User: The target is a DUF4248 domain-containing protein from Porphyromonas, and the site spans helices and adjoining loops. The binder is an antibody Fv.

Target sequence: MTQNQNTIQRQKAKYAVMTVKEVAVCYYPTYSPRYASQKFRRDIEEYPELKKALEAHGWQMNKRSFFPAHLDLLKQYLGAWDV

Starting design: VH: DVQLQESGPSLVKPSQTLSLTCSVTGDSITRDAWSWIRKFPGNRLEYMGYVDNEGGTYYNPSLKSRISITRDTSKNQYYLDLNSVTTEDTATYYCANGDFDYWGQGTLVTVSA VL: DIVLTQSPATLSVTPGNSVSLSCRASQSIPGKLHWYQQKSHESPRLLIKYASVLNSGIPSRFSGSGSGTDFTLSINSVETEDFGMYFCQQEYKTPFTFGGGTKLEIK

Predicted structure:
């Protein structure tokens, strides 16, 4: 049945990635989404230990998405954005 | 290379509106968020609010009914208006950029009869 | 509002010695804690961002540590130019708030 595969794929996709903008809005809910994204990218660029950790796990500044390992690093270095 | 400078009156009477200008050079104000912060006698700092890169604003709830922050992108300036001031609004007022790594020199505003 | 409590209110130190300044938050701040220096008649100067990241141009004798509710600014081998006020600030939840400050006196 394709329904179970679609549900599993959606569950994996939901937990596998978040966009940079989605994370930025979580960290900066009061700023506009555009400014939140800009500020969040500056936060990474200006935090060498975080940037190096992300790059060691295959992320680069030109990426638009984070995998779960990257999200764990972001929460470790910048703090958890979830309430 | 970004520079900010506050300007406006140094003396304001109670019940009047305090109006300040922050002039920004070295970058366009449309590229960042821009804040007003004040320091009271006794070294207490208060975050007042900001205007963001799209013209949206945030105001500290302690000031919400009295404060307005606006900008003029053609002059590369943003402004603070604080209505109905009292002597408790005597402070040094600062403008600052979105990452708080550039600040104006500060301007002392005294509210006195 | 997130209340930041700085202690001590005043530190007197002989140049060459090391000091630590405390900032305690009323609720957890995951990394959005910054430190500023303000000397007499000057604007605040950003020293440390995200609790532990040294801002560009700041001497390496300054460092920051801590997480959650407890944060520390350390100055290794204090110099005479280091005297002044030190503030912590949170940029996690609005309204953004500052601590009450620690005055560092050089003697």
């Amino acid at each position: 049945m394709t329904q179970n595969q679609n549900t599993i794929q959606r569950q994996k996709a939901k937990y596998a990635v978040m966009t940079v903008k989605e994370v930025a809005v979580c960290y900066y809910p009061t700023y506009s989404p555009r400014y939140a994204s800009q500020k969040f990218r500056r936060d990474i660029e200006e935090y060498p230990e975080l940037k190096k950790a992300l790059e060691a796990h295959g992320w680069q500044m030109n990426k638009r998405s984070f995998f779960p390992a990257h999200l764990d690093l972001l929460k470790q270095y910048l703090g958890a954005w979830d309430v | 290379d970004v520079q900010l400078q506050e300007s406006g009156p140094s003396l304001v009477k109670p019940s009047q509106t305090l109006s300040l200008t922050c002039s920004v050079t070295g970058d366009s104000i449309t590229r960042d968020a821009w804040s007003w912060i004040r320091k009271f006698p006794g070294n207490r700092l208060e975050y007042m609010g900001y205007v963001d890169n799209e013209g949206g604003t945030y105001y500290n709830p302690s000031l919400k009914s009295r404060i307005s922050i606006t900008r003029d992108t053609s002059k590369n300036q943003y402004y603070l208006d604080l209505n109905s001031v009292t002597t408790e609004d005597t402070a040094t007022y600062y403008c600052a950029n979105g990452d708080f790594d550039y600040w104006g020199q500060g301007t002392l505003v005294t509210v006195s009869a | 509002d997130i209340v930041l409590t700085q202690s001590p209110a005043t530190l007197s130190v002989t140049p060459g010695n090391s000091v630590s300044l405390s900032c305690r938050a009323s609720q957890s701040i995951p990394g959005k804690l910054h430190w500023y220096q303000q000397k007499s008649h000057e604007s605040p100067r950003l020293l440390i961002k995200y609790a532990s990241v040294l801002n560009s141009g700041i001497p390496s004798r300054f460092s920051g540590s801590g997480s959650g509710t407890d944060f520390t600014l350390s100055i290794n081998s204090v110099e005479t130019e280091d005297f002044g006020m030190y503030f912590c600030q949170q940029e996690y939840k609005t309204p953004f708030t500052f601590g009450g400050g620690t005055k560092l006196e050089i003697k």

How should I read the comparisons?

Reply: All structures and changes in binding here come from computation rather than measurement. Each mutant is built on, and compared with, the best design so far. H: and L: mark the binder's heavy and light chains, target residues have no prefix, and numbering is sequential along each chain.

User: What does H:Asn53Met + H:Tyr58Leu do in CDR-H2? The asparagine rests against Tyr35, while H:Tyr58 has no steady contact.

Reply: Predicted affinity falls. Methionine still lies against Tyr35, and leucine reaches Thr30 and Tyr31, so the contacts don't explain the loss.

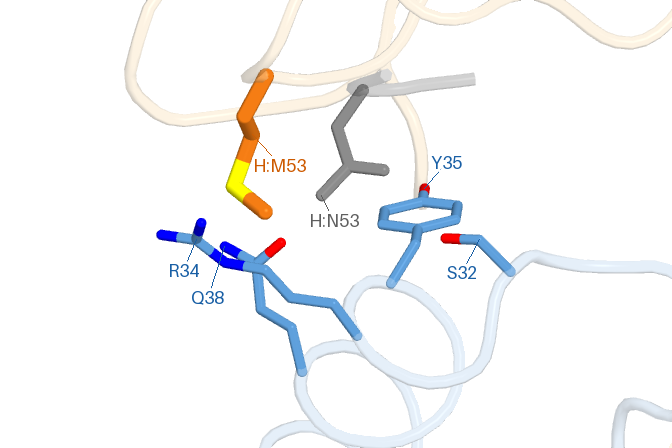
H:Asn53Met near Arg34 and Tyr35, with the old side chain gray, the new one orange and target residues blue. The close-ups each come from a single predicted structure, whose polar contacts are dashed; only those that persist from model to model count as bonds in the text.

User: And L:Gly31Asp, where the CDR-L1 glycine just grazes Leu78?

Reply: Predicted affinity falls sharply. No reliable bound structure emerges, so any reason is a guess: the loop may lack room for a charged side chain.

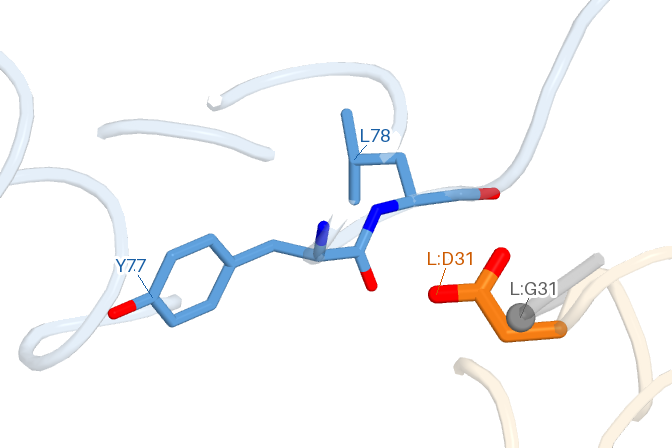
L:Gly31Asp beside Tyr77 and Leu78.

User: In CDR-H1, the H:Arg31 backbone hydrogen-bonds to Gln38, and H:Ala33 touches Tyr35. What about H:Arg31His + H:Ala33Trp?

Reply: There is a large fall in predicted affinity, and the binder cannot be placed with confidence. Tryptophan may crowd Tyr35, though either substitution could be responsible.

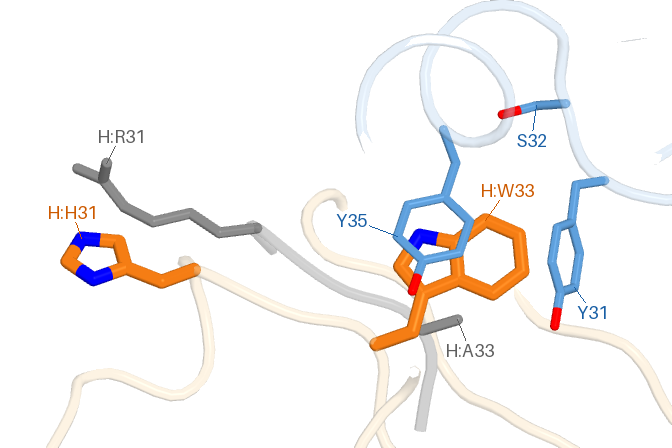
H:Arg31His + H:Ala33Trp with Tyr31, Ser32 and Tyr35.

User: What if that alanine against Tyr35 changes alone, as H:Ala33Pro?

Reply: Predicted affinity falls. Proline keeps the contact, but H:Asp32 loses its hydrogen bond to Tyr35, and H:Asn53 and H:Glu54 come away from Tyr35 and Arg34, respectively. Its rigid ring may distort the loop and displace its neighbours.

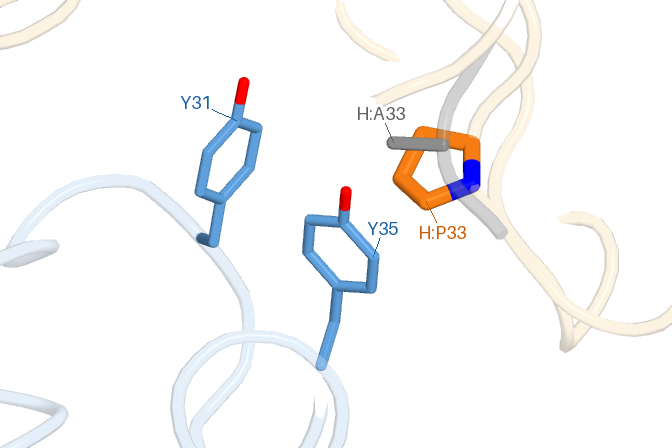
H:Ala33Pro beside Tyr31 and Tyr35.

User: In CDR-H3, H:Gly98 hydrogen-bonds to Lys39 through its backbone. How does H:Gly98Met fare?

Reply: Predicted affinity falls steeply, and no dependable pose is found. The backbone's approach to Lys39 may require glycine's small size or flexibility.

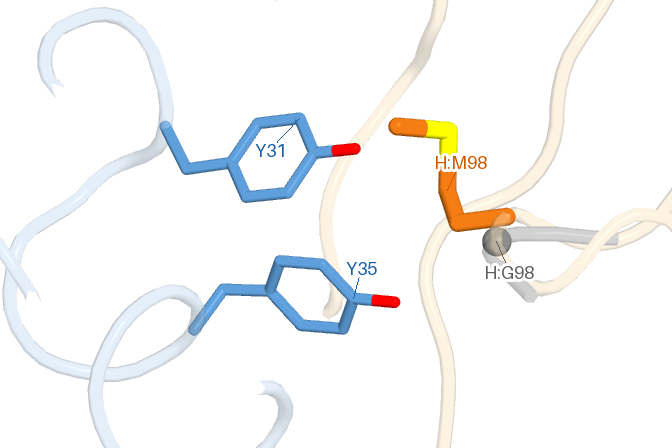
H:Gly98Met near Tyr31 and Tyr35.

User: H:Asp99 forms salt bridges with Lys39 and Arg42 but sits near the acidic Asp43 and Glu46. L:Tyr92 brushes Tyr27 and Ala80. What comes of H:Asp99Asn + L:Tyr92Phe?

Reply: Predicted affinity is about unchanged, so the starting design stays. Asparagine hydrogen-bonds to Lys39 and leans on Arg42, while phenylalanine makes only glancing contacts. Relief from charge repulsion may offset the lost salt bridges.

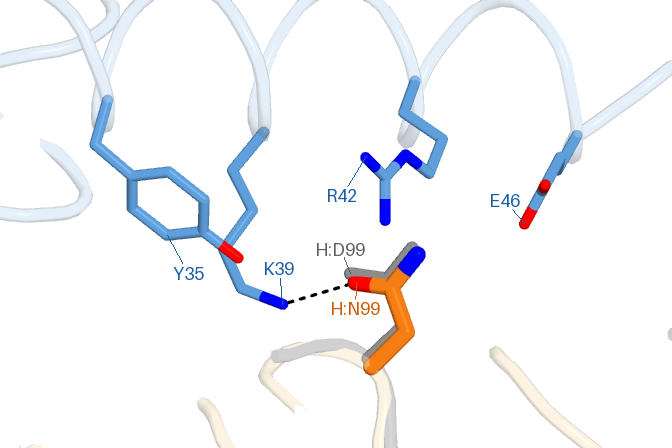
H:Asp99Asn among Lys39, Arg42 and Glu46.

User: And H:Asp99Tyr, replacing the same salt-bridging aspartate?

Reply: Predicted affinity rises, making this the best design so far. Tyrosine packs along Lys39 and Arg42 and hydrogen-bonds to Gln38. H:Asp101 takes over from H:Asp32 in pairing with Arg42, though some light-chain contacts with Tyr31 go. A large neutral ring probably suits this patch of mixed charge, covering the basic side chains without repelling the acidic ones.

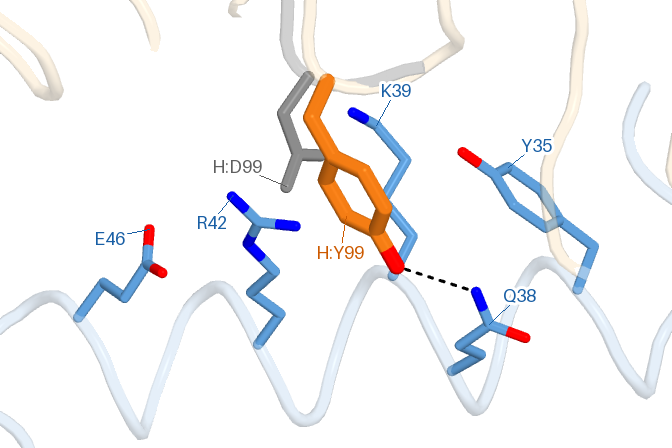
H:Asp99Tyr with Gln38, Lys39 and Arg42.

User: What about H:Arg31Leu + H:Glu54Leu? The arginine has its backbone bond to Gln38, and the glutamate now touches Ser32 and forms a salt bridge with Arg34.

Reply: The pair brings a large fall in predicted affinity. The backbone bond survives, but H:Leu54 hardly reaches Arg34, and H:Tyr50 lets go of Thr30. Losing both charge pairing and packing at Arg34 is a plausible cause, although neither substitution is isolated.

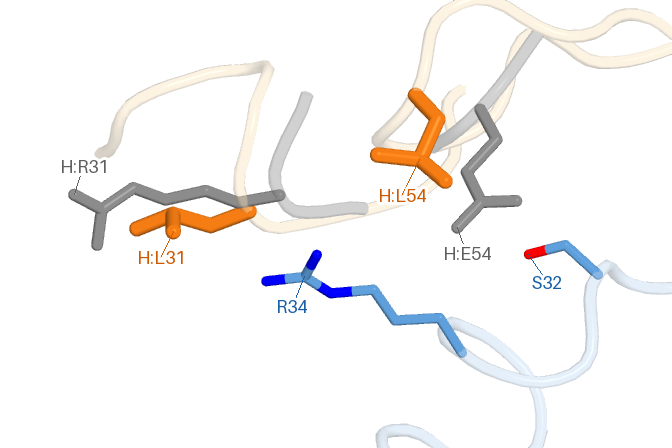
H:Arg31Leu + H:Glu54Leu with Ser32 and Arg34.

User: L:Lys32 now hydrogen-bonds to Tyr28 and pairs with Asp43, while L:Thr94 skims Thr30. What happens with L:Lys32Gly + L:Thr94Ser?

Reply: Predicted affinity rises, and both substitutions carry forward. Glycine makes no lasting contact, but L:Ser94 gains a backbone hydrogen bond with Thr30, L:Pro30 settles against Tyr27 and Trp81, and H:Asn53 bonds to Gln38. Smaller side chains may let the light-chain loops seat better, outweighing the lost salt bridge.

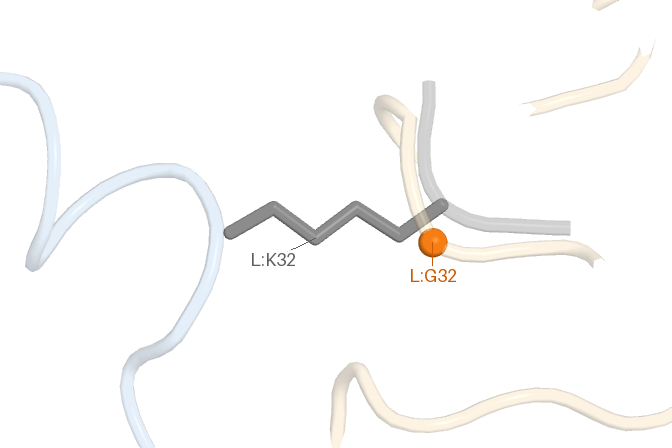
L:Lys32Gly, with the old binder laid onto the new pose and no target residue close enough to draw.

User: With that proline against Tyr27 and Trp81, what does L:Pro30Tyr do?

Reply: Predicted affinity falls a long way. Tyrosine touches Ala80 and Trp81 but leaves Tyr27. The compact proline probably fits this aromatic patch better and may also hold the loop's shape.

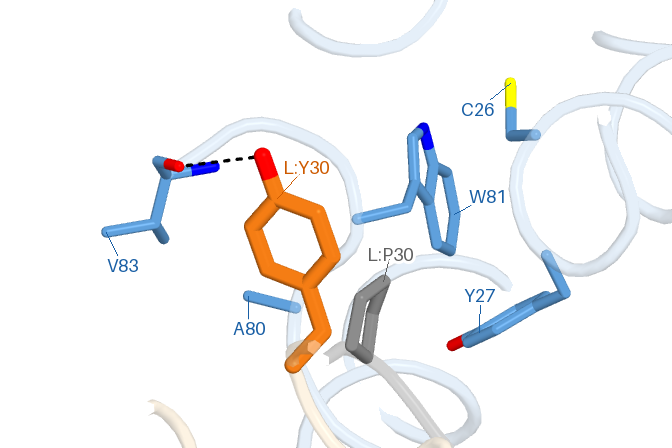
L:Pro30Tyr near Tyr27, Ala80 and Trp81.

User: In CDR-L3, L:Glu91 touches Tyr28, hydrogen-bonds to Tyr31 and forms a salt bridge with Lys39. L:Phe96 lies against Thr30 and Tyr31. What about L:Glu91Met + L:Phe96Ser?

Reply: A steep fall in predicted affinity follows. Methionine packs against Tyr28 and Tyr31 but supplies neither polar interaction, and serine has no stable contact. Lys39 also loses its bond to H:Gly98. Stripping partners from that lysine and removing the aromatic packing could both be costly.

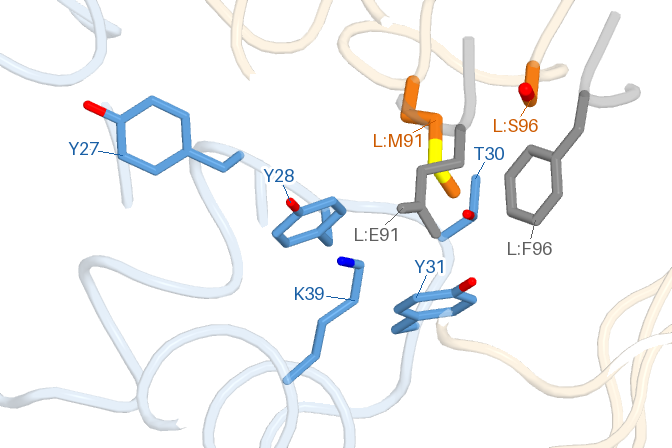
L:Glu91Met + L:Phe96Ser with Tyr28, Thr30, Tyr31 and Lys39.

User: How about H:Tyr99Gly + L:Phe96Ile? The tyrosine engages Gln38, Lys39 and Arg42, and the phenylalanine covers Thr30 and Tyr31.

Reply: Predicted affinity falls heavily. Isoleucine keeps the phenylalanine's partners, whereas glycine only grazes Tyr35 and Lys39. That suggests the missing tyrosine ring matters most, but isoleucine may contribute.

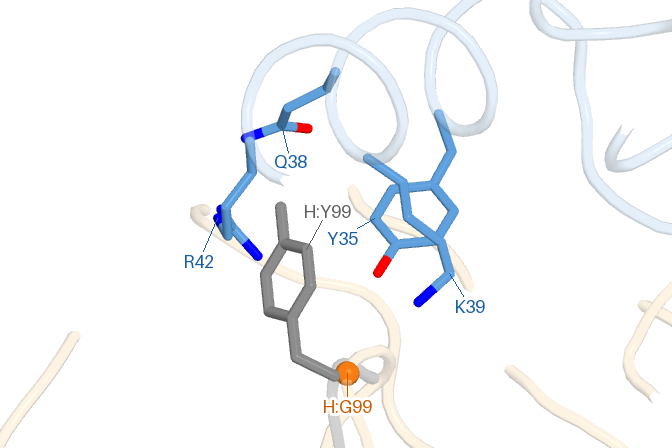
H:Tyr99Gly with Tyr35, Gln38, Lys39 and Arg42.

User: H:Glu54 both packs against Arg34 and pairs with its charge. What does H:Glu54Trp give?

Reply: Predicted affinity holds about level, and glutamate stays. Tryptophan lies against Arg34 and Tyr35, so broader packing may make up for the salt bridge, which the earlier leucine seemingly could not do.

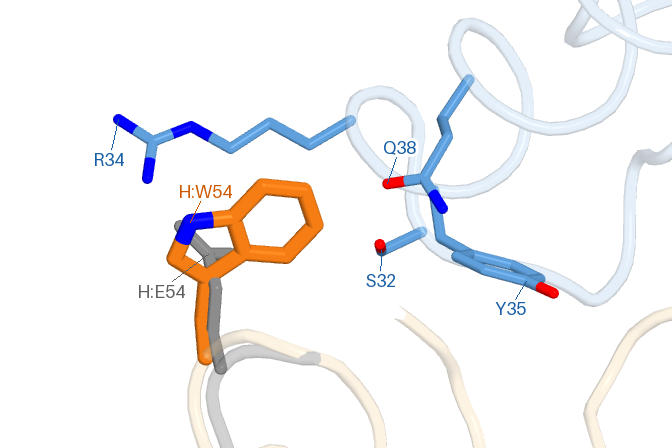
H:Glu54Trp beside Arg34 and Tyr35.

User: H:Asn53 hydrogen-bonds to Gln38, and L:Tyr50 in CDR-L2 rests on Asp43 and hydrogen-bonds to it. What about H:Asn53Asp + L:Tyr50Ser?

Reply: Predicted affinity rises, and this mutant becomes the best design so far. H:Asp53 joins H:Glu54 in forming salt bridges with Arg34, while serine only brushes Asp43 and Leu78. The added charge pairing may drive the gain, though the two substitutions can't be separated.

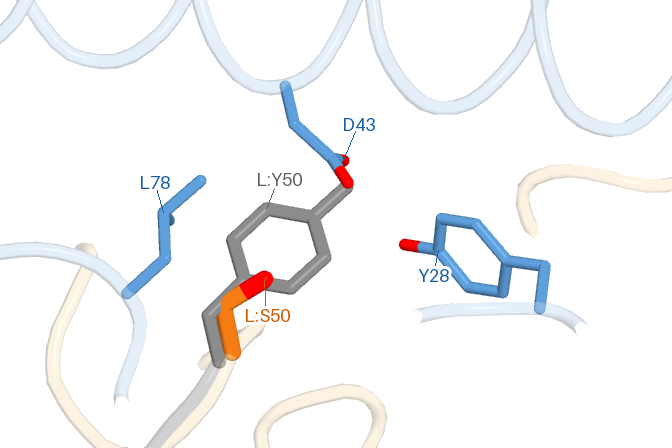
L:Tyr50Ser near Tyr28, Asp43 and Leu78.

User: The framework residue L:Lys49 forms a salt bridge with Glu46. How does L:Lys49Pro do?

Reply: It causes a fall in predicted affinity. Proline has no steady hold on the target, so the lost bridge is the likely reason, perhaps along with backbone strain.

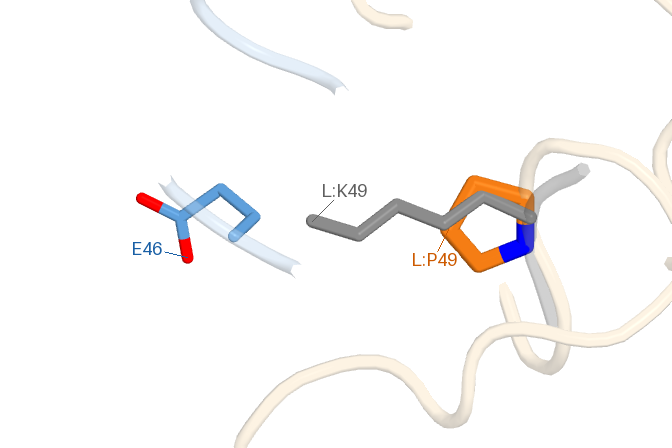
L:Lys49Pro with Glu46.

User: And H:Tyr99Arg + L:Ser50Lys? The tyrosine bonds to Gln38 and covers Lys39 and Arg42, while the serine scarcely meets Asp43 and Leu78.

Reply: Predicted affinity barely moves, and neither is kept. Arginine pairs with Glu46 and packs against Arg42 despite their like charges. Lysine bonds to Tyr28 and pairs with Asp43. These gains may be cancelled by the repulsion and by the loss of H:Asp101's bridge to Arg42.

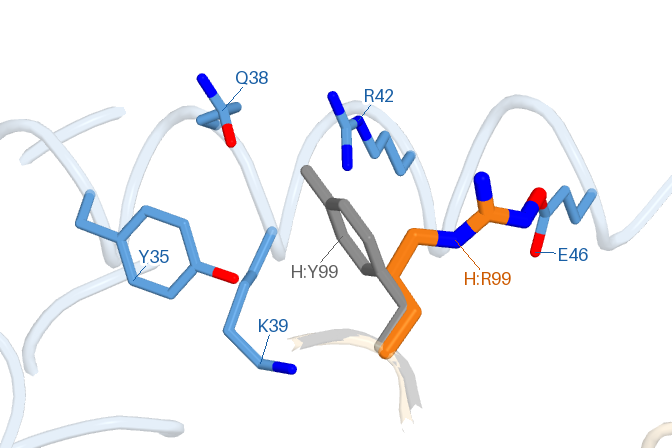
H:Tyr99Arg among Gln38, Lys39, Arg42 and Glu46.

User: H:Tyr50 sits against Tyr31, and H:Glu54 still pairs with Arg34. What does H:Tyr50Ile + H:Glu54Trp do?

Reply: Predicted affinity stays much the same, so the pair is not carried forward. Isoleucine and H:Asp52 contact Tyr35, and tryptophan lies on Arg34. The new packing may just balance the loss of a salt bridge and of hydrogen bonds to Tyr35 and Gln38.

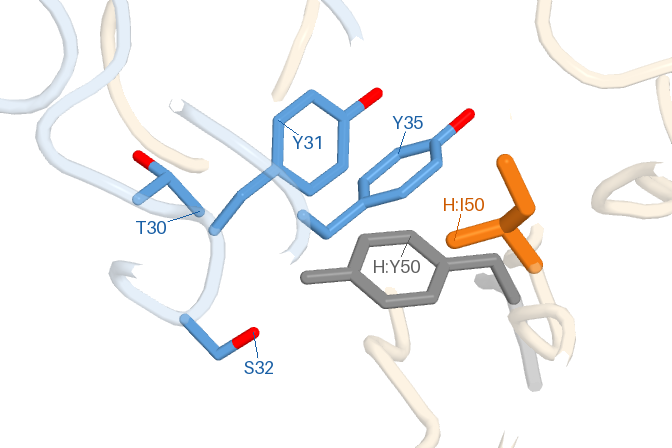
H:Tyr50Ile near Tyr31 and Tyr35.

User: Which design is best overall?

Reply: It carries H:Asn53Asp + H:Asp99Tyr + L:Lys32Gly + L:Tyr50Ser + L:Thr94Ser. Its predicted affinity is far above the starting design's, and its interface is modelled with confidence.

Final design: VH: DVQLQESGPSLVKPSQTLSLTCSVTGDSITRDAWSWIRKFPGNRLEYMGYVDDEGGTYYNPSLKSRISITRDTSKNQYYLDLNSVTTEDTATYYCANGYFDYWGQGTLVTVSA VL: DIVLTQSPATLSVTPGNSVSLSCRASQSIPGGLHWYQQKSHESPRLLIKSASVLNSGIPSRFSGSGSGTDFTLSINSVETEDFGMYFCQQEYKSPFTFGGGTKLEIK

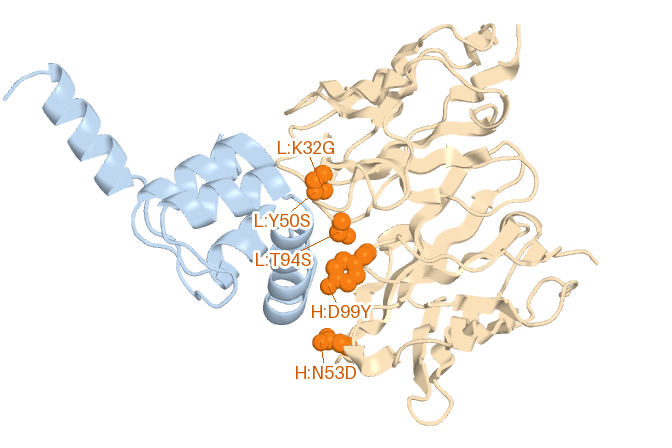
The final complex, with the target pale blue, the binder pale orange and side chains that differ from the start as orange spheres.

User: What does this target want from a binder?

Reply: The predictions favor a large side chain at heavy position 99, best supported as tyrosine, lying over Lys39 and Arg42. Around it they favor matched charges: H:Asp53 and H:Glu54 for Arg34, L:Glu91 for Lys39, H:Asp101 for Arg42 and L:Lys49 for Glu46. Tryptophan can stand in for H:Glu54.

The target's aromatic residues take nonpolar partners, with L:Pro30 on Tyr27 and Trp81, L:Phe96 on Tyr31 and H:Ala33 on Tyr35. Small residues suit light positions 32, 50 and 94, although that evidence comes from paired substitutions.

The predictions argue against replacing H:Gly98, L:Gly31 or H:Ala33 with larger residues, putting proline at heavy position 33 or light position 49, and leaving Arg34 or Lys39 with fewer partners.